The starting design was a nanobody set against a probable glycine cleavage system H protein, with all three CDR loops touching the target.

Target sequence: MGEVPDDLRYTAEHEWVREEGEEVTIGITDFAQNALTEVVWVELPEIGSNVEEMEAFASVESVKSVSEIYAPVAGSVSNINQSLEESPEKINEDPYGSGWICKITVHGGLNPDILLDAASYSALIED

Starting nanobody: QVQLVETGGGLVQTGGSLRLSCKASGRTSRILYMGWFRQAPGKERDFVAKIYVVINYTTYADSVKGRFTISRDNASNMVYLLMNNLKPEDTAVYYCAAIDVFSIGRVSENDYDYWGQGTQVTVSS

In silico complex, binder last:
């Protein structure tokens, strides 16, 4: 079981969410990057694009497979981590820090029906 | 290992209804979400509906929205597909399938980890 910070929210699709006012920062969990193994490419969303809750809007490609990234909130993409174009391994090395993927300005708040706290996410990934 | 067993298929007239059931057994705590697929003779297997086990979220194929309802009973590890207003084009073998929480990354969106044996649904005119 990988690291699961207490102060984040999580989706069932292994995305983490950090709230920063009206904006959220999004990445994939330590569990997900470990299962994907070496990340070699990230398809980042476009700044200004709108996303719907649970819509696939980006992807992470590893040496093994491709994982869709699902939007944990409805909103508009306000920023992307362009450093991942040159250094996608940041997702492996620091998934909750420098491995962040994008930021979304939230439309209409966070949906508790789809977001899990750290304890609930830890229970989901515990074997 | 997760095992999936479908029941409830059969012959029904156009406009009729059927309810399919899928019983999950084995390591059911590994299931992230379950879904239904269908395959008509000579055609590829098509997505019908899916339901997450731990969150309140469902998705349907456009062709069945408003007619089919997916639901679950977590206590019995059952997932159901209620099919109303059936049409001849709904004739197919219907498969229950599941995604393992530990399987991350897909080659194809229809590449589920566990599959049932299928149940025949035939809609007569």

Numbering runs sequentially along each chain and follows no antibody scheme. In CDR1, L32 lay against target A12 and L124. In CDR2, Y52 hydrogen-bonded to target E13, while V54, I55, N56 and Y57 covered a patch including target M54, D113, I114, L116 and L124. CDR3 placed F102 and I104 around target F31, and its V101 and R106 made backbone hydrogen bonds to target H14 and V66.

All structures and outcomes here came from computer prediction, and none was measured in an experiment. Each mutant was made from, and compared with, the best design at that point, called the parent.

I104L was expected to hurt badly. The isoleucine had nestled among target H14, F31, A32, A35 and L36, and with leucine the nanobody could not be placed reliably. The two side chains match in size and are both hydrophobic, which suggests that this site is sensitive to shape.

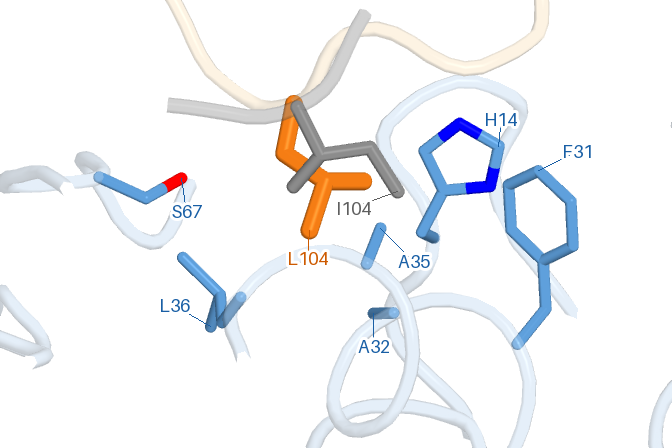
I104L beside target H14, F31, A35 and L36, with the old side chain gray, the new one orange and target residues blue. Only one of the repeated predictions is pictured each time, with dashes for its possible hydrogen bonds; the discussion ignores those that don't recur across predictions.

G105Y was expected to hurt. The glycine had only grazed target L36, S65, V66 and S67, and the mutant had no dependable pose. A ring may be hard to fit where CDR3 runs so near the target, or the loop may need glycine's backbone freedom.

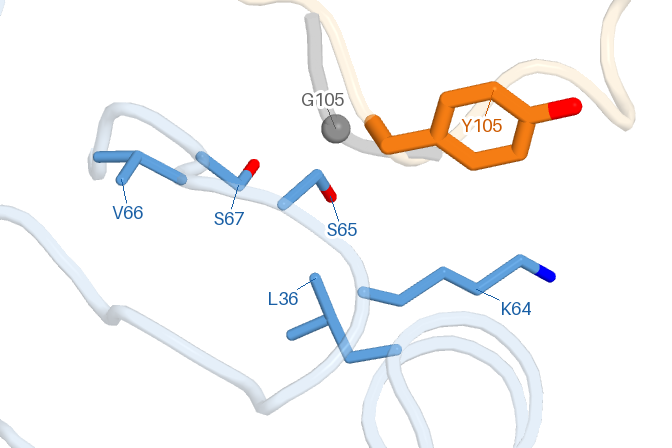
G105Y with target L36, S65, V66 and S67.

V101L/I104T was expected to hurt severely. In the parent, V101 touched target L124 and bonded through its backbone to H14, while I104 occupied the hydrophobic site by target F31. The modelled complex became uncertain, and the loss could not be divided between the changes.

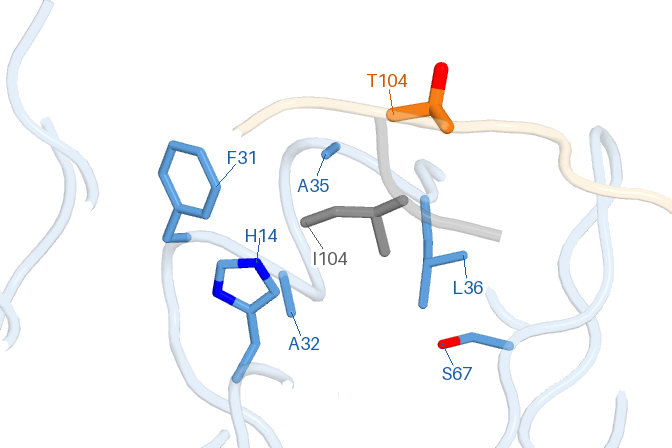
I104T laid onto the parent's pose, near target H14, F31, A35 and L36.

In CDR1, L32S was expected to hurt. Leucine had rested on target A12 and L124, whereas serine only brushed L124. Binder Y52 also lost its packing on target E13 and M54, although I55 gained contact with target D113. The short side chain may have left neighbouring CDR2 less well seated.

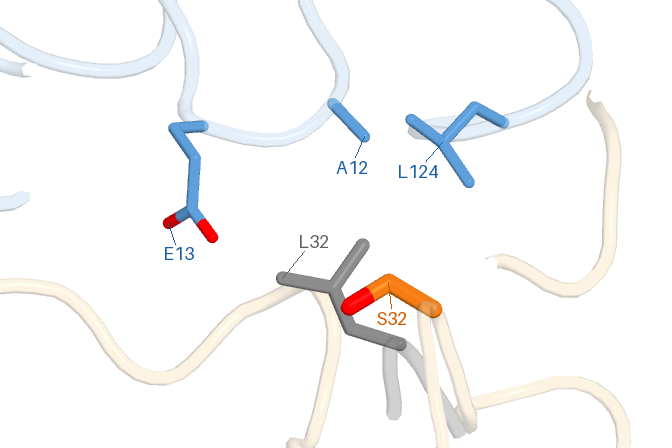
L32S with target A12, E13 and L124.

I99R was expected to help, and this mutant became the parent. Neither isoleucine nor arginine kept a consistent contact with the target from this CDR3 position, so the contacts do not explain the gain. An effect on loop shape is possible, as is a general attraction to the acidic target.

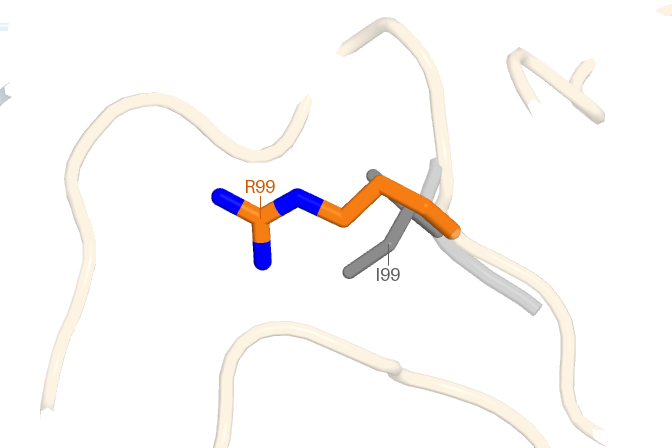
I99R, with no target residue near enough to be drawn.

Y33K/Y52R was expected to hurt a great deal. Y33 had merely skimmed target E13, but Y52 had hydrogen-bonded to it and lain against A12 and M54. Positive side chains might seem suited to a nearby glutamate, yet no trustworthy pose emerged. Losing the Y52 ring is a plausible cause, though neither change was tried alone.

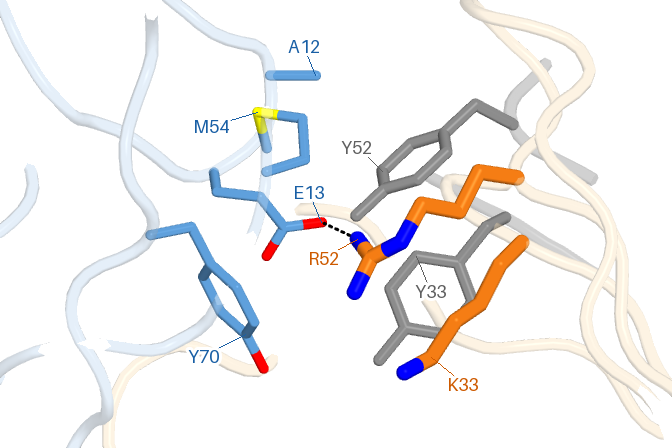
Y33K/Y52R with target A12, E13, M54 and Y70.

V101F/I104T was expected to hurt heavily. It put a bulky ring where valine had met target L124, and a small polar group where isoleucine had met H14, F31, A35 and L36. Either could account for the uncertain pose that followed. I104T was shared with the earlier V101L mutant but never isolated.

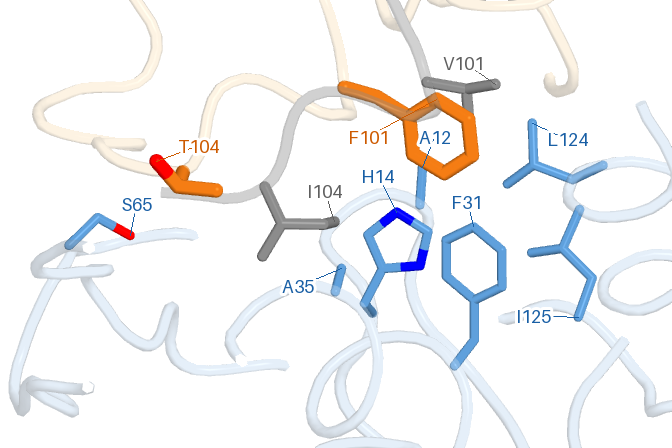
V101F/I104T with target H14, F31, A35 and L124.

R30K/G105Q was expected to hurt. The parent's R30 formed a salt bridge with target D127, while lysine instead hydrogen-bonded to the backbone of A123 and E126. Binder Q105 leaned on target S65, which glycine had hardly reached. The new contacts apparently did not make up for losing the salt bridge, the glycine or both.

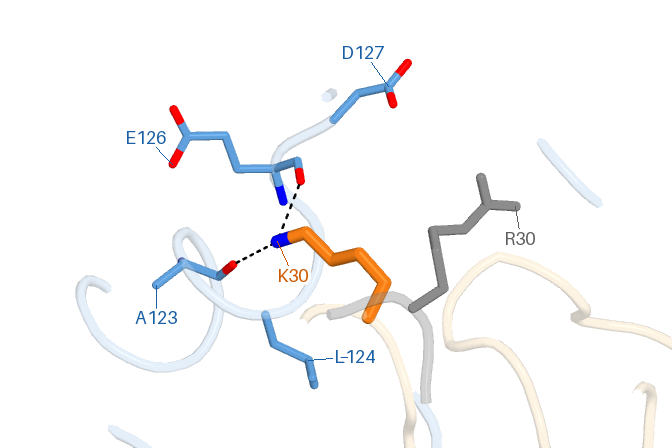
R30K with target A123, L124, E126 and D127.

In CDR2, I55W was expected to hurt sharply. Isoleucine had fitted against target A12, I114 and L116. Tryptophan gave up L116 for D113, where it also hydrogen-bonded to the backbone. Around it, binder Y52 came off target M54, V54 came off target L124, and N56 lost the backbone bond it made to target D113 in the parent. The large ring probably displaced the loop.

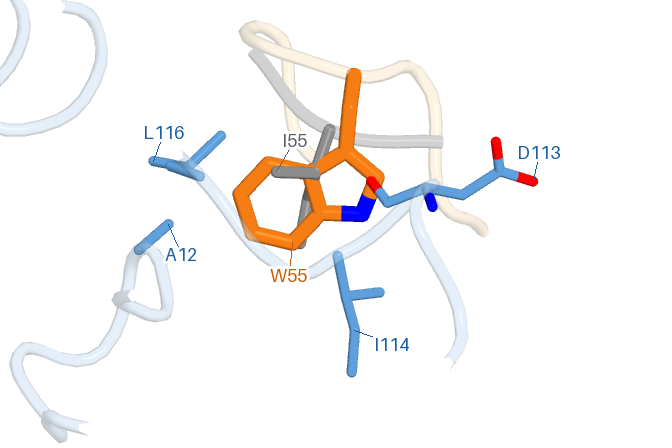
I55W with target A12, D113, I114 and L116.

F102R was expected to make little difference and was not kept. Arginine preserved phenylalanine's packing on target F31 and D127, and added a salt bridge to D127 and a hydrogen bond to the I125 backbone. The cost of ordering a flexible, charged side chain and stripping its water may have cancelled those gains.

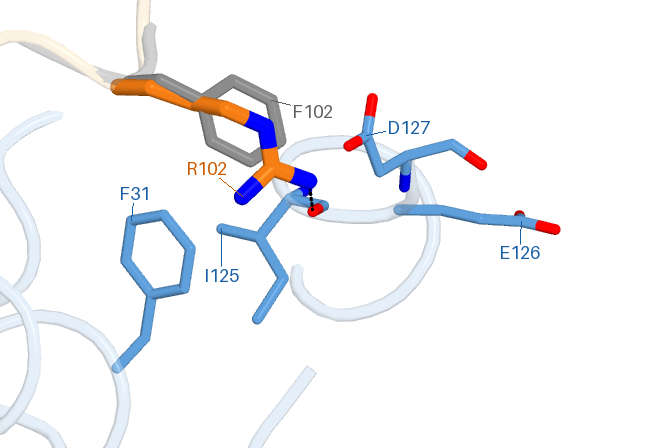
F102R with target F31, I125, E126 and D127.

Y52L/I55W was expected to hurt badly. Leucine could not supply the tyrosine's hydrogen bond to target E13, and tryptophan replaced the isoleucine seated on A12, I114 and L116. The complex could not be modelled with confidence. Since I55W was already very costly alone, this says little about Y52L.

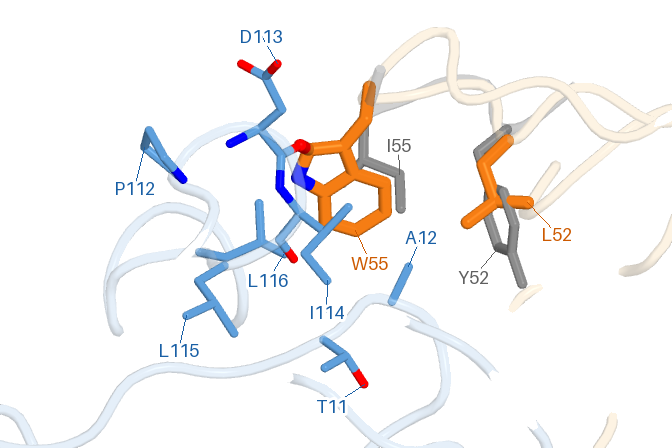
Y52L/I55W with target A12, D113, I114 and L116.

V54M/I55M was expected to hurt greatly. The binder's new M54 still touched target L124, but its M55 traded target L116 for target M54, on which binder Y52 no longer packed. A new contact between binder V107 and target V66 did not compensate. As with I55W, a longer side chain had left L116, suggesting that hydrophobic character alone was not enough here.

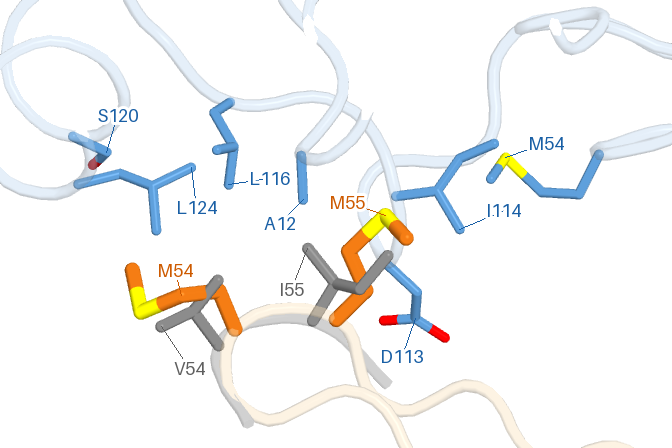
V54M/I55M with target A12, M54, I114, L116 and L124.

Y57I/F102I was expected to hurt by a wide margin. Binder position 57 kept target M54 but lost I114, and position 102 kept target F31 but lost D127. Elsewhere, binder L32 and V54 left target L124 and Y52 left target A12, while L32 picked up target E13 and V101 picked up A12. The rings may have spanned gaps that isoleucine could not, though their separate roles were unresolved.

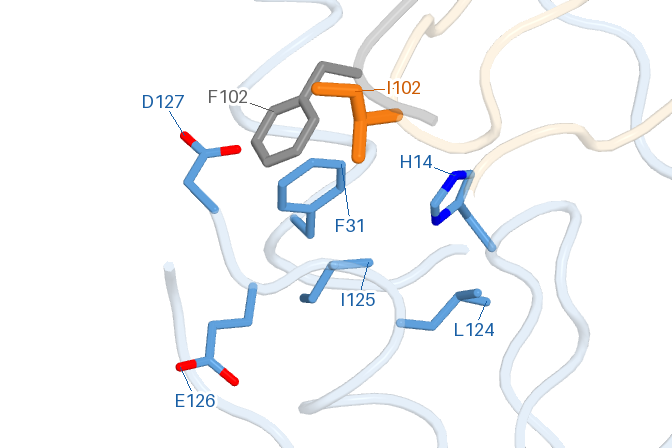
F102I with target F31, L124, I125 and D127.

I104R was expected to hurt severely. Where isoleucine had been lodged among target H14, F31, A35 and L36, arginine held no lasting contact at all. A long, charged side chain probably could not be buried in this largely nonpolar site.

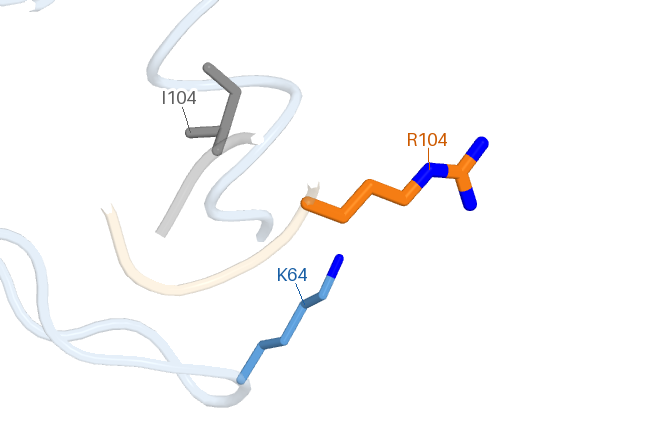
I104R near target K64, with the parent laid onto the mutant's pose.

I104S was expected to hurt. Serine lost the hydrophobic packing and made only glancing contact with target A35, K64 and S65, and binder V101 lost its backbone bond to target H14. Isoleucine thus seemed to steady the nearby loop as well. Serine cost less than leucine or arginine, perhaps because an underfilled site is easier to tolerate than an ill-fitting side chain.

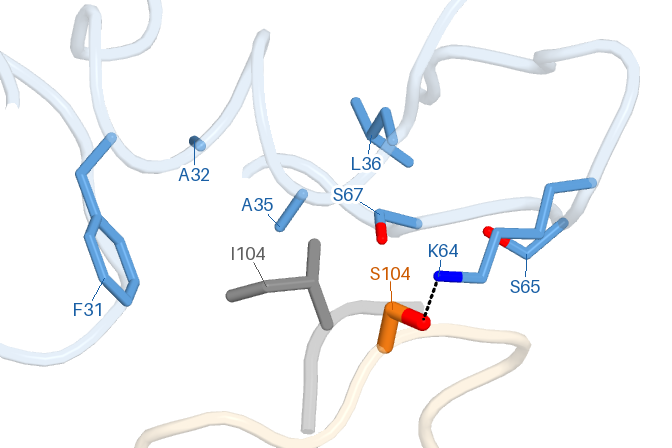
I104S with target F31, A35, L36, K64 and S65.

R106Y was expected neither to help nor to hurt, and the parent stayed. The backbone-to-backbone bond with target V66 survived, and tyrosine added packing on V66 and E68 and a hydrogen bond to E68. This position seemed to contribute mainly through its backbone.

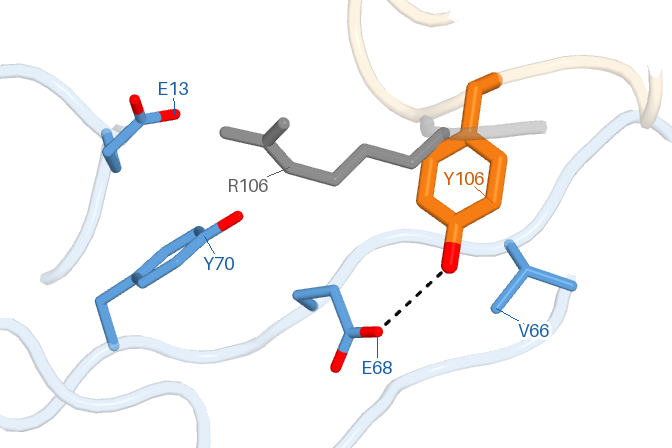
R106Y with target E13, V66, E68 and Y70.

L32N/N56R was expected to help, and both changes were kept. N32 exchanged leucine's packing on target A12 and L124 for a hydrogen bond to the A12 backbone. R56 retained the backbone bond and packing with target D113 and added a salt bridge to it. Asparagine made a bond that serine at position 32 had not, and arginine complemented an acidic neighbour, but neither change can be credited alone.

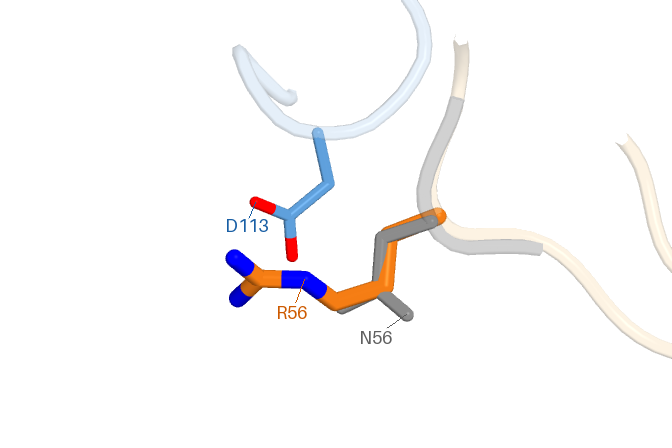
N56R with target D113.

That mutant, carrying L32N/N56R/I99R relative to the start, was the best design overall. It was predicted to be far better than the starting nanobody, and its interface was modelled with confidence.

Final nanobody: QVQLVETGGGLVQTGGSLRLSCKASGRTSRINYMGWFRQAPGKERDFVAKIYVVIRYTTYADSVKGRFTISRDNASNMVYLLMNNLKPEDTAVYYCAARDVFSIGRVSENDYDYWGQGTQVTVSS

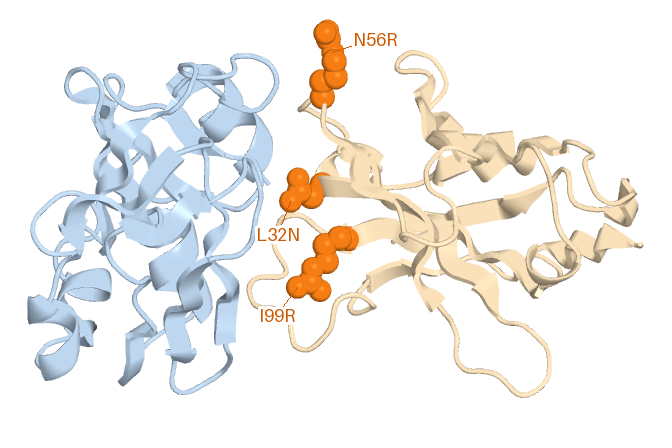
The final complex, with the target pale blue, the nanobody pale orange and the side chains of L32N/N56R/I99R as orange spheres.

For this target, the predictions favored closely fitted hydrophobic side chains at the core: binder I104 against target H14, F31, A35 and L36, and binder I55 against target A12, I114 and L116. Every mutant that replaced either isoleucine fared worse. They also favored keeping Y52 on target E13 and M54, Y57 on M54 and I114, and V54 and V101 on L124, although that evidence came only from paired changes. Glycine was preferred at binder position 105, and the backbone bonds from positions 56, 101 and 106 to target D113, H14 and V66 appeared worth preserving.

Around that core, the favored design set arginines against acidic residues, with R27 and R30 on target D127 and R56 on target D113, the last introduced together with N32. R99 was favored without any steady contact. Extra polar contacts from positions 102 and 106 brought no predicted gain. The predictions argued against longer side chains at 55, against charged, polar or differently branched ones at 104, against serine at 32, and against gaining a contact at the cost of those already made by neighbouring residues.